The surface patch at issue here sets a mixed problem. Acidic and basic side chains crowd its helices, while greasy residues and a glycine sit among them and in the neighboring loops. A binder has to answer the charges with partners of opposite sign or with hydrogen bonds, and still offer nonpolar surface to the greasy parts. The target is a helix-turn-helix transcriptional regulator from Enterococcus cecorum, a member of a broad class of DNA-binding proteins. The binder is an antibody Fv, a heavy-chain and a light-chain variable domain.

Target sequence: MNGYQKLKELRESKGLSIEEMAKLLGRTPKTYKRIEDGITLITGYNFLKRIKENFPDFDMNELYKS

Starting antibody: VH: EVQLQQSGAELVKAGASVKLSCPASGLTYSIYLIHWVKQRPEQGLEWIGRILITLGSIKFDPKFQGKATITADTSSNTAYLQLSSLTSEDTAVYYCARESNTSLAYWGQGTTLTVSS VL: DIQMTQSSSSFSVSLGDRVTITCKATEDIKNYQAWYQQKPGSAPRLLISGASKLETGVPSRFSGSGSGKDYTLSITSLQTEDVATYYCQQSRAFPLTFGGGTKLEIK

Predicted structure:
């Protein structure tokens, strides 16, 4: 459940806007914001793959810590 | 370690344009948020803007609209700052810097631009 | 735009002093704040990120603190190599903005 907070922290640590992060991760800004706000679950192979590709130093296990 | 080797000093006549480069060489495929910062002689730091190289997406201070253009070449991982219609107010050192954790962690050596009449 | 104000443009200091430099934002920047050191002829160097995180390789005599609108850089036991200009910066909102700088000078 705290994965969306970690995703927000990742975005902010890189100085990225919602729009920029959405584009990197293959989502509309609206859908990405709902994911970051915890309204929509962090799921989907392509979404997770893009996080790993764009942020190779990020520990993907942080998305699942509670 | 990322090394930002900026282009060399420029002496340019007023009214001309100049294009400064900032190769952001590195061993990783991490995204690069490259910022440009201006510092006039004996003055403070002034943020111009930044570019996300992979998307060409730009944020900049509107005070530089019409003066500065920020571009990038993703194949060479290089950011560019173009300055147009140069005046004496553009005489400055121009730094590029790579963002890490919301802060400018890695700085180039700066490119000195001198605008002559 | 968020303005960053450093209250002093310069300090006269002695070696061994404890030096405190303050920076005030015009609105809450939620610790999206950094401190840079710059010596003549050199690029700025990041000292502190996120208001209080000491960057790798920065001596432990440097520290950052603050929250909201008010942020502080402290140097304990000032050394000769600490004579420089110090800039605060916010990264909460675009455009990013720097304070005007605070220059340390030896008495």
């Amino acid at each position: 459940m705290n994965g969306y907070q970690k995703l927000k922290e990742l975005r902010e640590s890189k100085g990225l806007s919602i729009e920029e992060m959405a584009k990197l991760l293959g989502r509309t800004p609206k859908t990405y914001k709902r994911i970051e706000d915890g309204i929509t679950l962090i799921t989907g192979y392509n979404f997770l793959k893009r996080i790993k590709e764009n942020f190779p130093d990020f520990d993907m296990n942080e998305l699942y810590k509670s | 370690e990322v090394q930002l080797q900026q282009s060399g000093a420029e002496l340019v006549k007023a009214g001309a344009s100049v294009k400064l480069s900032c190769p952001a060489s590195g061993l990783t495929y991490s995204i690069y948020l490259i910022h440009w910062v201006k510092q006039r002689p004996e003055q403070g730091l002034e943020w111009i803007g930044r570019i996300l190289i992979t998307l060409g997406s730009i944020k900049f201070d509107p005070k530089f609209q019409g003066k500065a253009t920020i571009t990038a070449d993703t194949s060479s991982n290089t950011a560019y700052l173009q300055l147009s219609s140069l005046t004496s107010e553009d005489t400055a050192v121009y730094y590029c810097a790579r963002e890490s954790n919301t802060s400018l962690a890695y700085w180039g050596q700066g490119t000195t631009l001198t605008v002559s009449s | 735009d968020i303005q960053m104000t450093q209250s002093s443009s310069s300090f006269s200091v002695s070696l061994g002093d404890r030096v405190t430099i303050t920076c005030k934002a015009t609105e809450d920047i939620k610790n999206y704040q950094a401190w840079y050191q710059q010596k003549p002829g050199s690029a700025p160097r990041l000292l502190i990120s996120g208001a209080s995180k000491l960057e790798t390789g920065v001596p432990s005599r440097f520290s950052g603190s603050g929250s909201g609108k008010d942020y502080t850089l402290s140097i304990t036991s000032l050394q000769t190599e600490d004579v420089a200009t110090y800039y605060c910066q916010q990264s909460r909102a675009f455009p990013l903005t720097f304070g005007g700088g605070t220059k340390l000078e030896i008495k």

Residues are numbered sequentially along each chain. Structures and binding outcomes alike are computed from models of the complex, not measured, so whether any of these antibodies truly binds is unknown.

In the starting model, the heavy-chain does the steady work. Y29 rests against target P56, I31 against target N54 and F55, and L33 against target K14. L52 covers target L24, L55 sits on target K23 and L24, and S57 hydrogen-bonds to target E20. This is the first lead.

The first candidate is the heavy-chain I31F + S57F variant, and its predicted binding to the target is weaker than that of the current lead. I31 touches target N54 and F55, and S57 holds target E20; the model places neither phenylalanine reliably. Phenylalanine cannot make serine's side-chain hydrogen bond, which may contribute, but the two mutations are not separated. The starting antibody stays the lead.

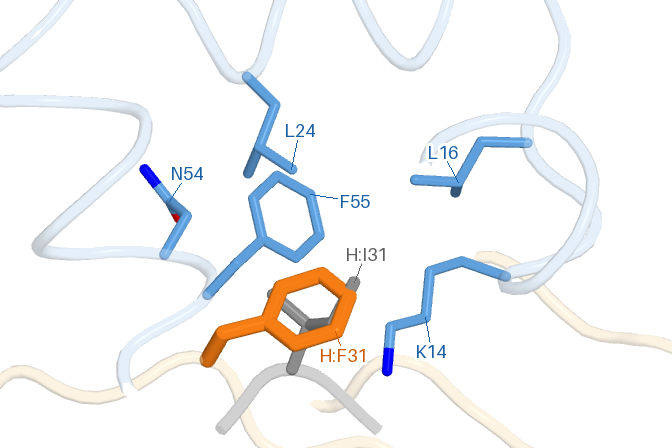
Heavy-chain I31F, with the old side chain in gray, the new one in orange and target residues K14, L16, L24, N54 and F55 in blue. Dashes in these pictures mark polar contacts in a single prediction; the description keeps to bonds found in a majority of the models.

Judged against the current lead, the heavy-chain S57R variant's predicted hold on the target is looser. On paper, a positive arginine should suit the negative E20 that S57 hydrogen-bonds. The model finds no dependable position for it, though, so the contacts leave the loss unexplained; arginine's much greater size is one possible reason. S57 remains.

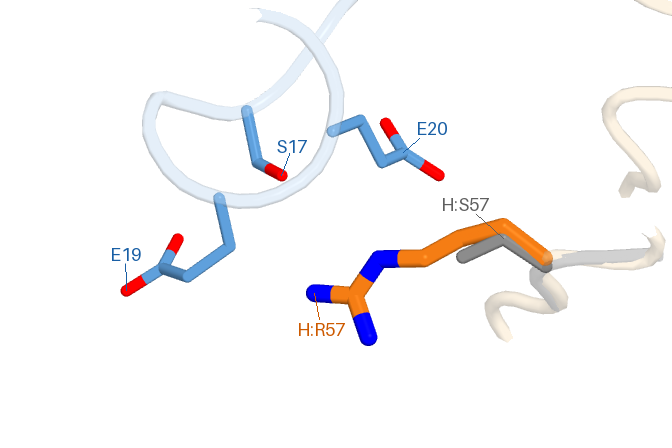
Heavy-chain S57R laid onto the earlier design's pose, with target residues S17, E19 and E20.

There is reason to expect that heavy-chain L52T + S57A makes binding to the target weaker. L52 covers target L24 and S57 bonds to target E20, whereas the placement of both replacements is uncertain. Threonine is smaller and more polar than leucine, and alanine has no hydroxyl, so both changes plausibly cost something. How much each costs cannot be said, and the lead is unchanged.

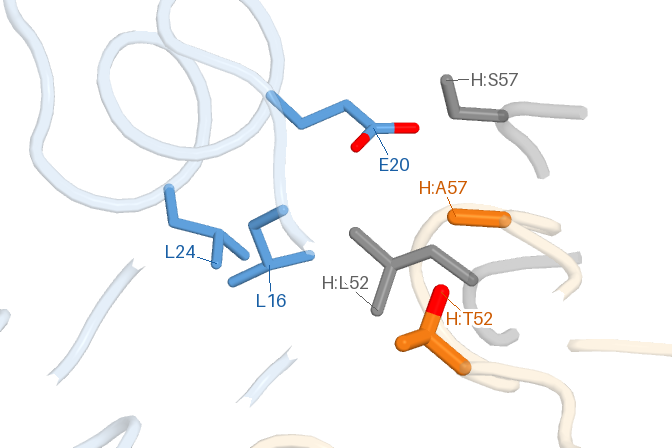
Heavy-chain L52T + S57A, with target residues L16, E20 and L24.

Were the binder to take on heavy-chain L52I, the expected result would be no real change in binding. The leucine lies on target L24; the isoleucine lies on target L16 instead. Both side chains are nonpolar and alike in size, which probably explains why one greasy contact can stand in for the other. With nothing gained, L52 is kept.

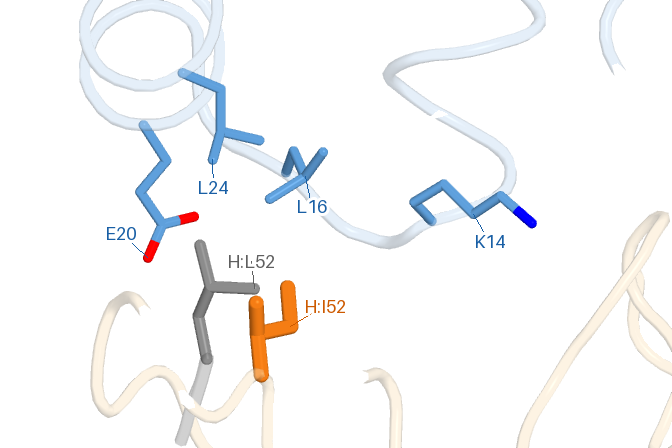
Heavy-chain L52I, with target residues K14, L16, E20 and L24.

Next comes the heavy-chain S30E + R50K variant, whose computed binding is weaker than that of the current lead. Both original residues make only slight contact, S30 with target N54 and P56, R50 with target G15. Neither new side chain settles into a trustworthy position, so the contacts do not show why binding suffers or which mutation is responsible. Neither is carried forward.

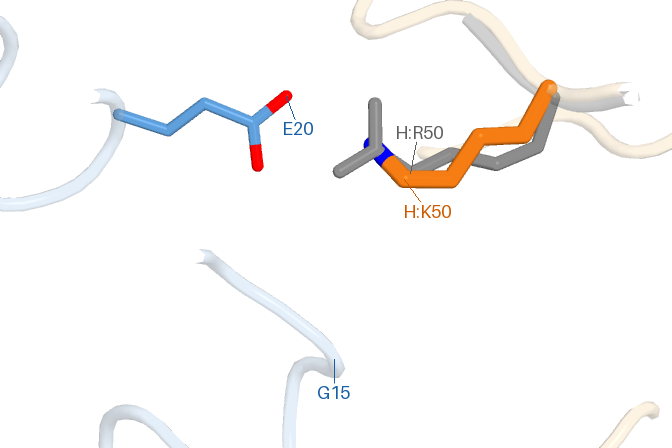
Heavy-chain R50K laid onto the earlier design's pose, with target residues G15 and E20.

Judged against the current lead, the heavy-chain L33F + light-chain K30R variant's predicted hold on the target is firmer. Heavy-chain L33 touches only target K14, while F33 reaches K14, L16 and F55. Light-chain K30 has no lasting contact, while R30 forms a salt bridge with target E9. A larger aromatic surface and a new charge pair both plausibly help, though this pairing cannot apportion the gain. Both mutations enter the lead.

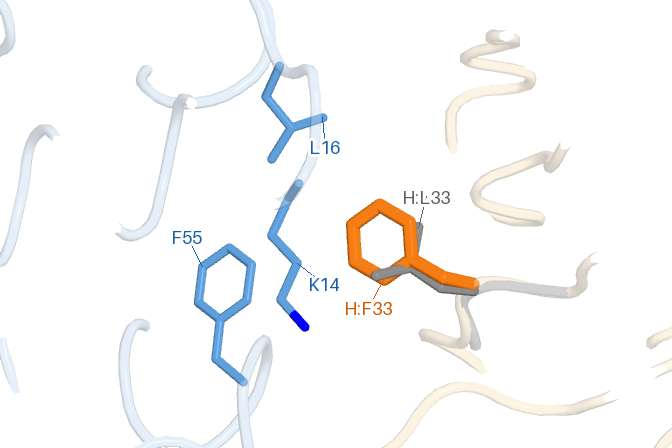
Heavy-chain L33F, with the old binder laid onto the new pose and target residues K14, L16 and F55.

There is reason to expect that heavy-chain S57Y makes binding to the target much weaker. S57 is still hydrogen-bonded to target E20. Tyrosine also carries a hydroxyl, but on a far bulkier side chain, and the model cannot say where it goes. Size is again a reasonable suspect, though no contact proves it. The lead keeps its serine.

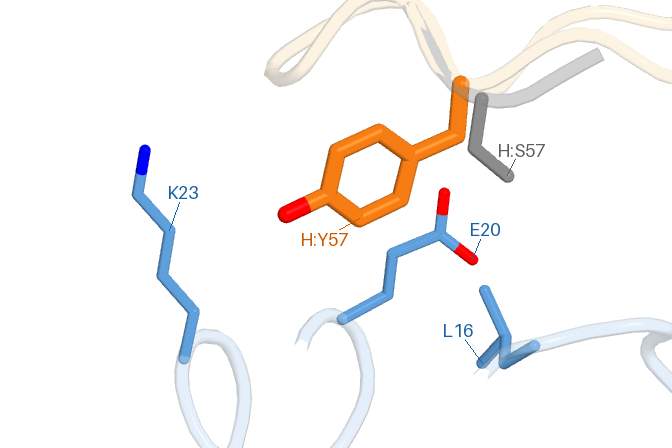
Heavy-chain S57Y, with target residues L16, E20 and K23.

Were the binder to take on heavy-chain Y29N + light-chain Y32V, the predicted result would be a loss of binding. Heavy-chain position 29 has no lasting target contact in this lead, before or after the change. Light-chain Y32, by contrast, hydrogen-bonds to target E9 and lies against E9 and S13, and V32 keeps none of this. Valine has no hydroxyl to offer an acidic residue, so the light-chain change is the likelier cause, but the pair is not split. Both tyrosines stay.

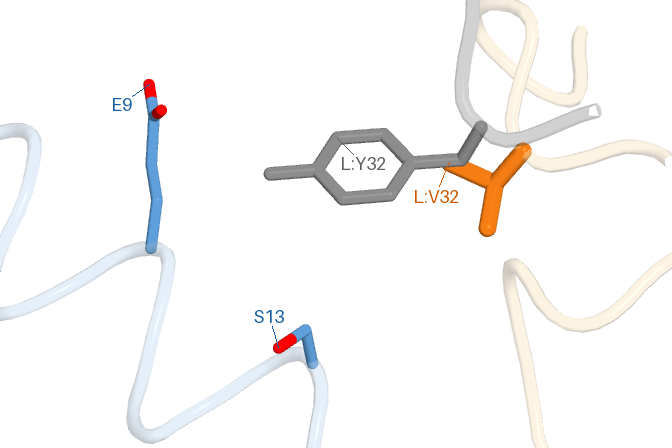
Light-chain Y32V, with target residues E9 and S13.

The heavy-chain F33L variant, which restores the starting residue while keeping light-chain R30, is predicted to bind more weakly than the current lead. L33 still touches target K14 and L16 but gives up F55. Elsewhere, heavy-chain S57 gains packing on E20, while heavy-chain K59 loses G15, light-chain R30 its salt bridge with E9, and light-chain F94 its contact with K14. This isolates position 33: beside R30, phenylalanine is favored over leucine, probably for its larger aromatic surface. F33 stays.

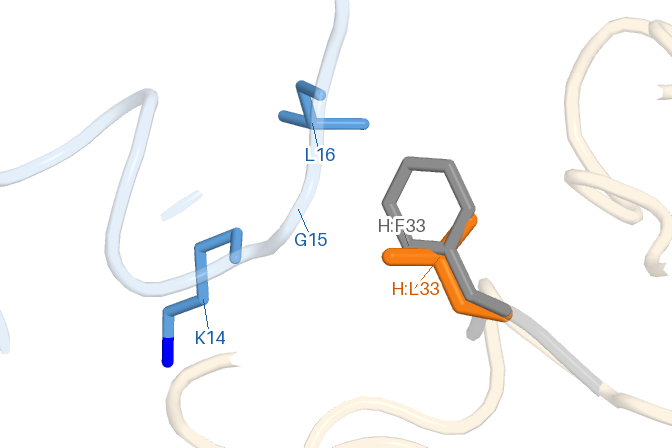
Heavy-chain F33L, with the old binder laid onto the new pose and target residues K14, G15 and L16.

Judged against the current lead, the heavy-chain L52W variant's predicted hold on the target is much looser. L52 covers target L24, and the model offers no reliable place for tryptophan. Tryptophan is nonpolar enough for a greasy neighbor but far larger than leucine or isoleucine, so bulk is the likely problem. L52 remains in the lead.

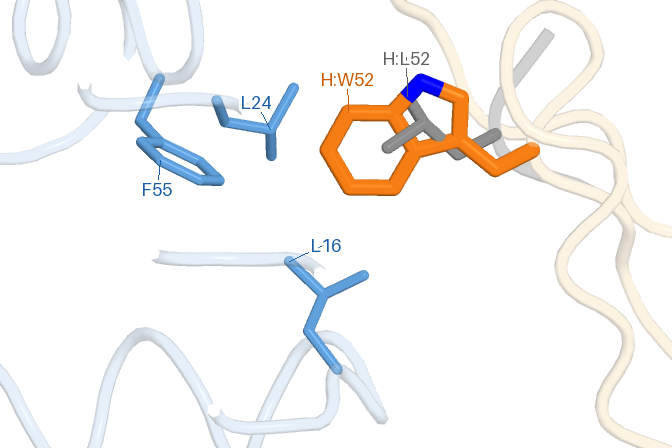
Heavy-chain L52W, with target residues L16, L24 and F55.

There is reason to expect that heavy-chain L52W + S100T makes binding to the target much weaker. The leucine's contact with target L24 and the hydrogen bond from S100 to target D57 both give way to side chains of doubtful position. Since L52W alone brings a similarly large predicted loss, it may account for most of this one, and the effect of S100T cannot be read. The lead does not move.

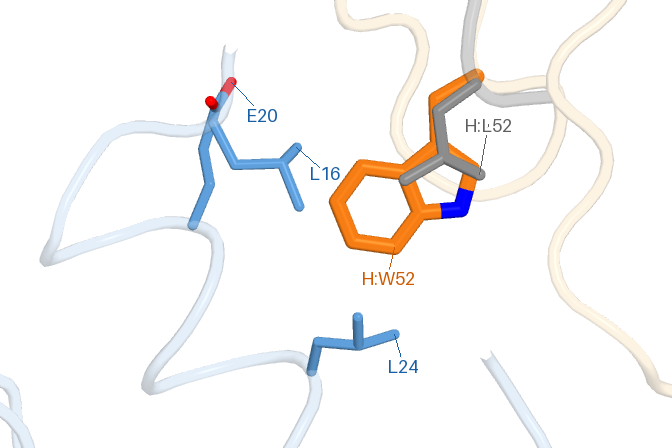
Heavy-chain L52W from the L52W + S100T candidate, with target residues L16, E20 and L24.

Were the binder to take on light-chain F94L, the expected result would be an improvement in binding. F94 lies on target K14 and G15, and L94 keeps only G15. Heavy-chain F33 also loses F55, and heavy-chain K59 loses G15. In return, light-chain R92 forms a salt bridge with target E12, and R30 packs on M1 and E9. A smaller side chain at 94 may leave the neighboring arginines freer to meet the acidic residues. L94 joins the lead.

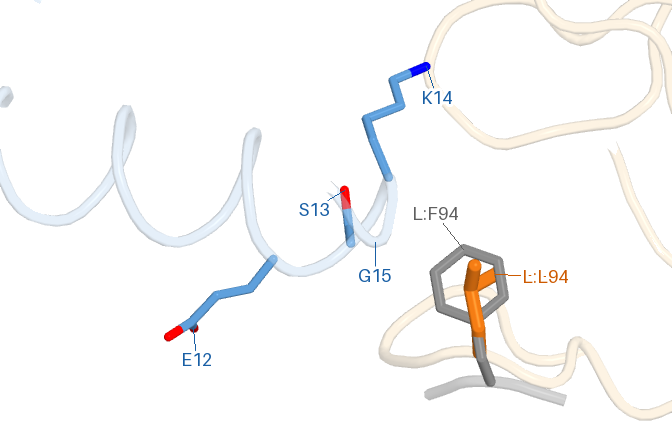
Light-chain F94L, with target residues E12, S13, K14 and G15.

For the heavy-chain S100T + light-chain R92L variant, predicted binding is weaker than that of the current lead. T100 has only a faint contact with target D57 where S100 has a hydrogen bond. L92 merely grazes target E12 and S13, and R30 lets go of M1. Leucine has no charge to pair with E12, a plausible cost, but the threonine's share is unknown. S100 and R92 are retained.

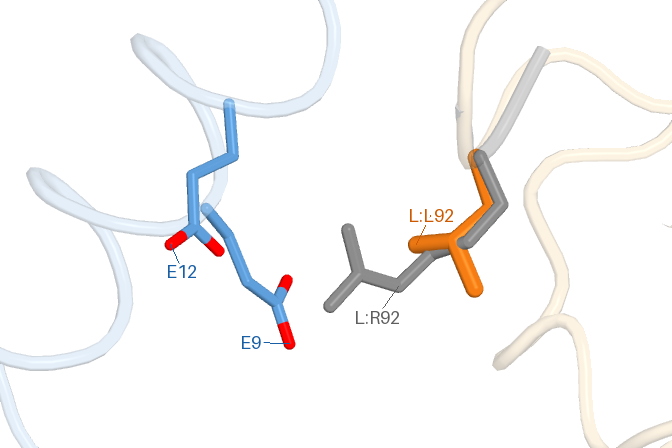
Light-chain R92L, with target residues E9 and E12.

Judged against the current lead, the heavy-chain S57V + light-chain Y32H variant's predicted hold on the target is much looser. S57 bonds to target E20, and Y32 bonds to E9 while touching S13; neither replacement has a position worth trusting. Valine cannot supply serine's hydrogen bond, and histidine lacks tyrosine's hydroxyl, so either change could hurt. The damage cannot be divided between them, and both original residues stay.

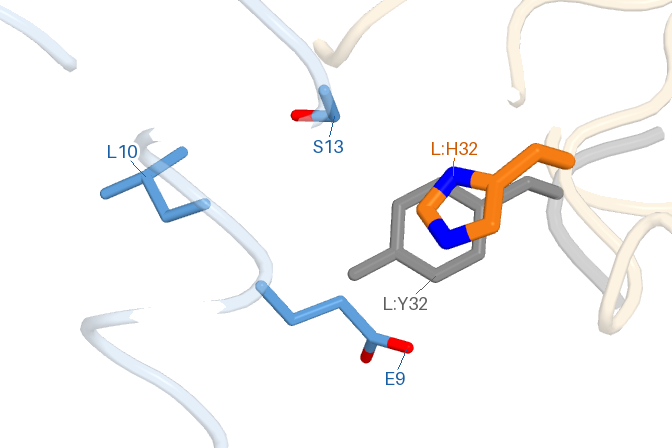
Light-chain Y32H, with target residues E9, L10 and S13.

There is reason to expect that heavy-chain N101G + light-chain A93L makes binding to the target stronger. N101 packs on target D57, whereas G101 hydrogen-bonds through its own backbone to K14 and D57. Light-chain position 93 goes from no lasting contact to a light touch on E12. The glycine's new bonds are the more visible change, perhaps because it has no side chain in the way, but the leucine's part is untested. Both mutations are carried forward.

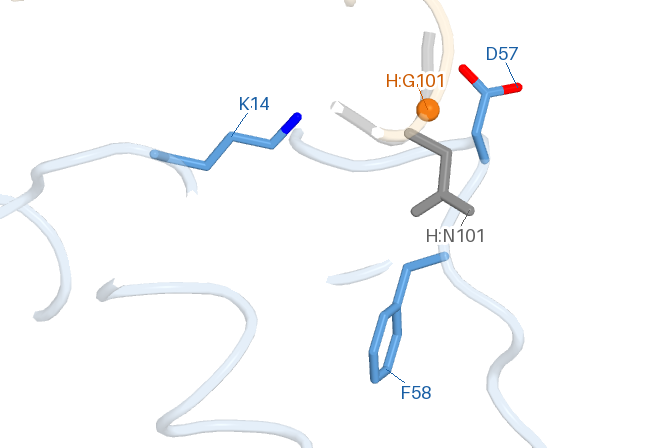
Heavy-chain N101G, with target residues K14, D57 and F58.

Were the binder to take on heavy-chain I31V, the predicted result would be essentially no change in binding. I31 has no lasting contact in this lead, while V31 rests on target N54. Valine is only slightly smaller and equally nonpolar, so a near-tie is unsurprising. I31 is kept.

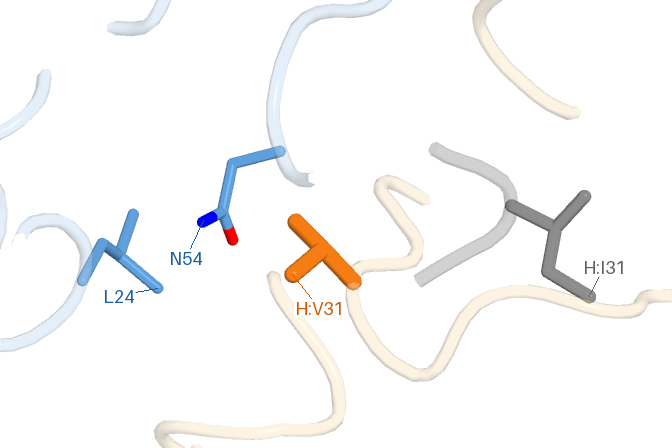
Heavy-chain I31V, with the old binder laid onto the new pose and target residues L24 and N54.

The light-chain L94W variant is predicted to bind much more weakly than the current lead. W94 touches target K14 as well as G15, and heavy-chain Y29 and K59 gain contacts with P56 and G15. But light-chain Y32 loses S13, and R92 loses its salt bridge with E12. Tryptophan's bulk probably disturbs the light-chain's polar contacts, and the added packing does not make up for it. L94 stays.

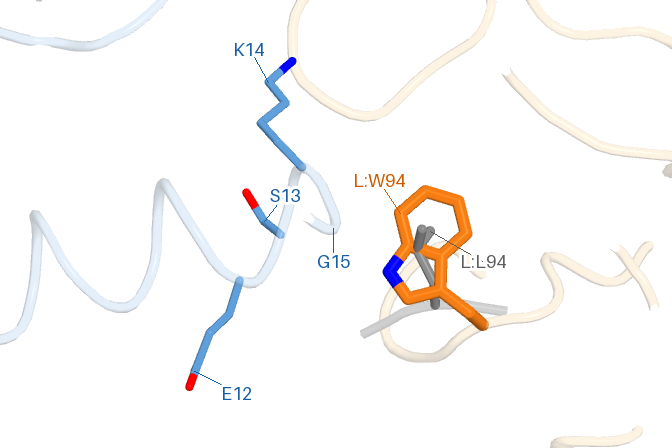
Light-chain L94W, with target residues E12, S13, K14 and G15.

The best design overall is therefore the lead carrying heavy-chain L33F and N101G with light-chain K30R, A93L and F94L. It is predicted to bind far better than the starting antibody, though its modeled interface deserves only moderate confidence.

Final antibody: VH: EVQLQQSGAELVKAGASVKLSCPASGLTYSIYFIHWVKQRPEQGLEWIGRILITLGSIKFDPKFQGKATITADTSSNTAYLQLSSLTSEDTAVYYCARESGTSLAYWGQGTTLTVSS VL: DIQMTQSSSSFSVSLGDRVTITCKATEDIRNYQAWYQQKPGSAPRLLISGASKLETGVPSRFSGSGSGKDYTLSITSLQTEDVATYYCQQSRLLPLTFGGGTKLEIK

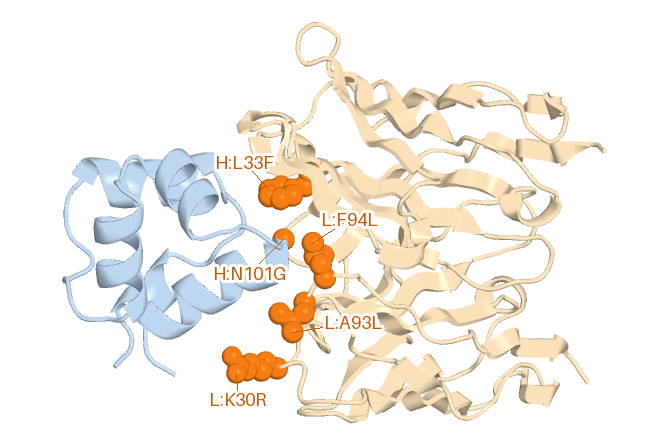
The whole final complex, with the target in pale blue, the binder in pale orange and the side chains that differ from the start as orange spheres.

What this target wants, as far as the predictions go, is a nonpolar heavy-chain center flanked by well-matched polar contacts. At heavy-chain 33 they favor phenylalanine, lying on K14 and L16. At 52 they favor a mid-sized aliphatic side chain, leucine or isoleucine, and strongly disfavor tryptophan. L55, never varied, covers E20, K23 and L24. Position 57 calls for the small, polar serine facing E20: arginine and tyrosine each do worse alone, and phenylalanine, alanine and valine do worse in company. Position 31 accepts isoleucine or valine.

Around that center, charge and hydrogen bonding matter. In the final model, heavy-chain R50 hydrogen-bonds to the backbone of K14 and G15, E99 pairs with K14, and G101 offers its backbone to K14 and D57. On the light-chain, R30 and R92 answer the acidic E9 and E12, and Y32 bonds to E9. The evidence for R30, Y32, R92 and G101 comes from paired mutations, so their individual worth is likely rather than shown. Light-chain 94 is clearer: leucine on G15 is favored over phenylalanine, and far over tryptophan.

The predictions thus advise against large side chains at heavy-chain 52 and 57 and light-chain 94, and against giving up a positive charge that faces E9 or E12 for the sake of more greasy surface.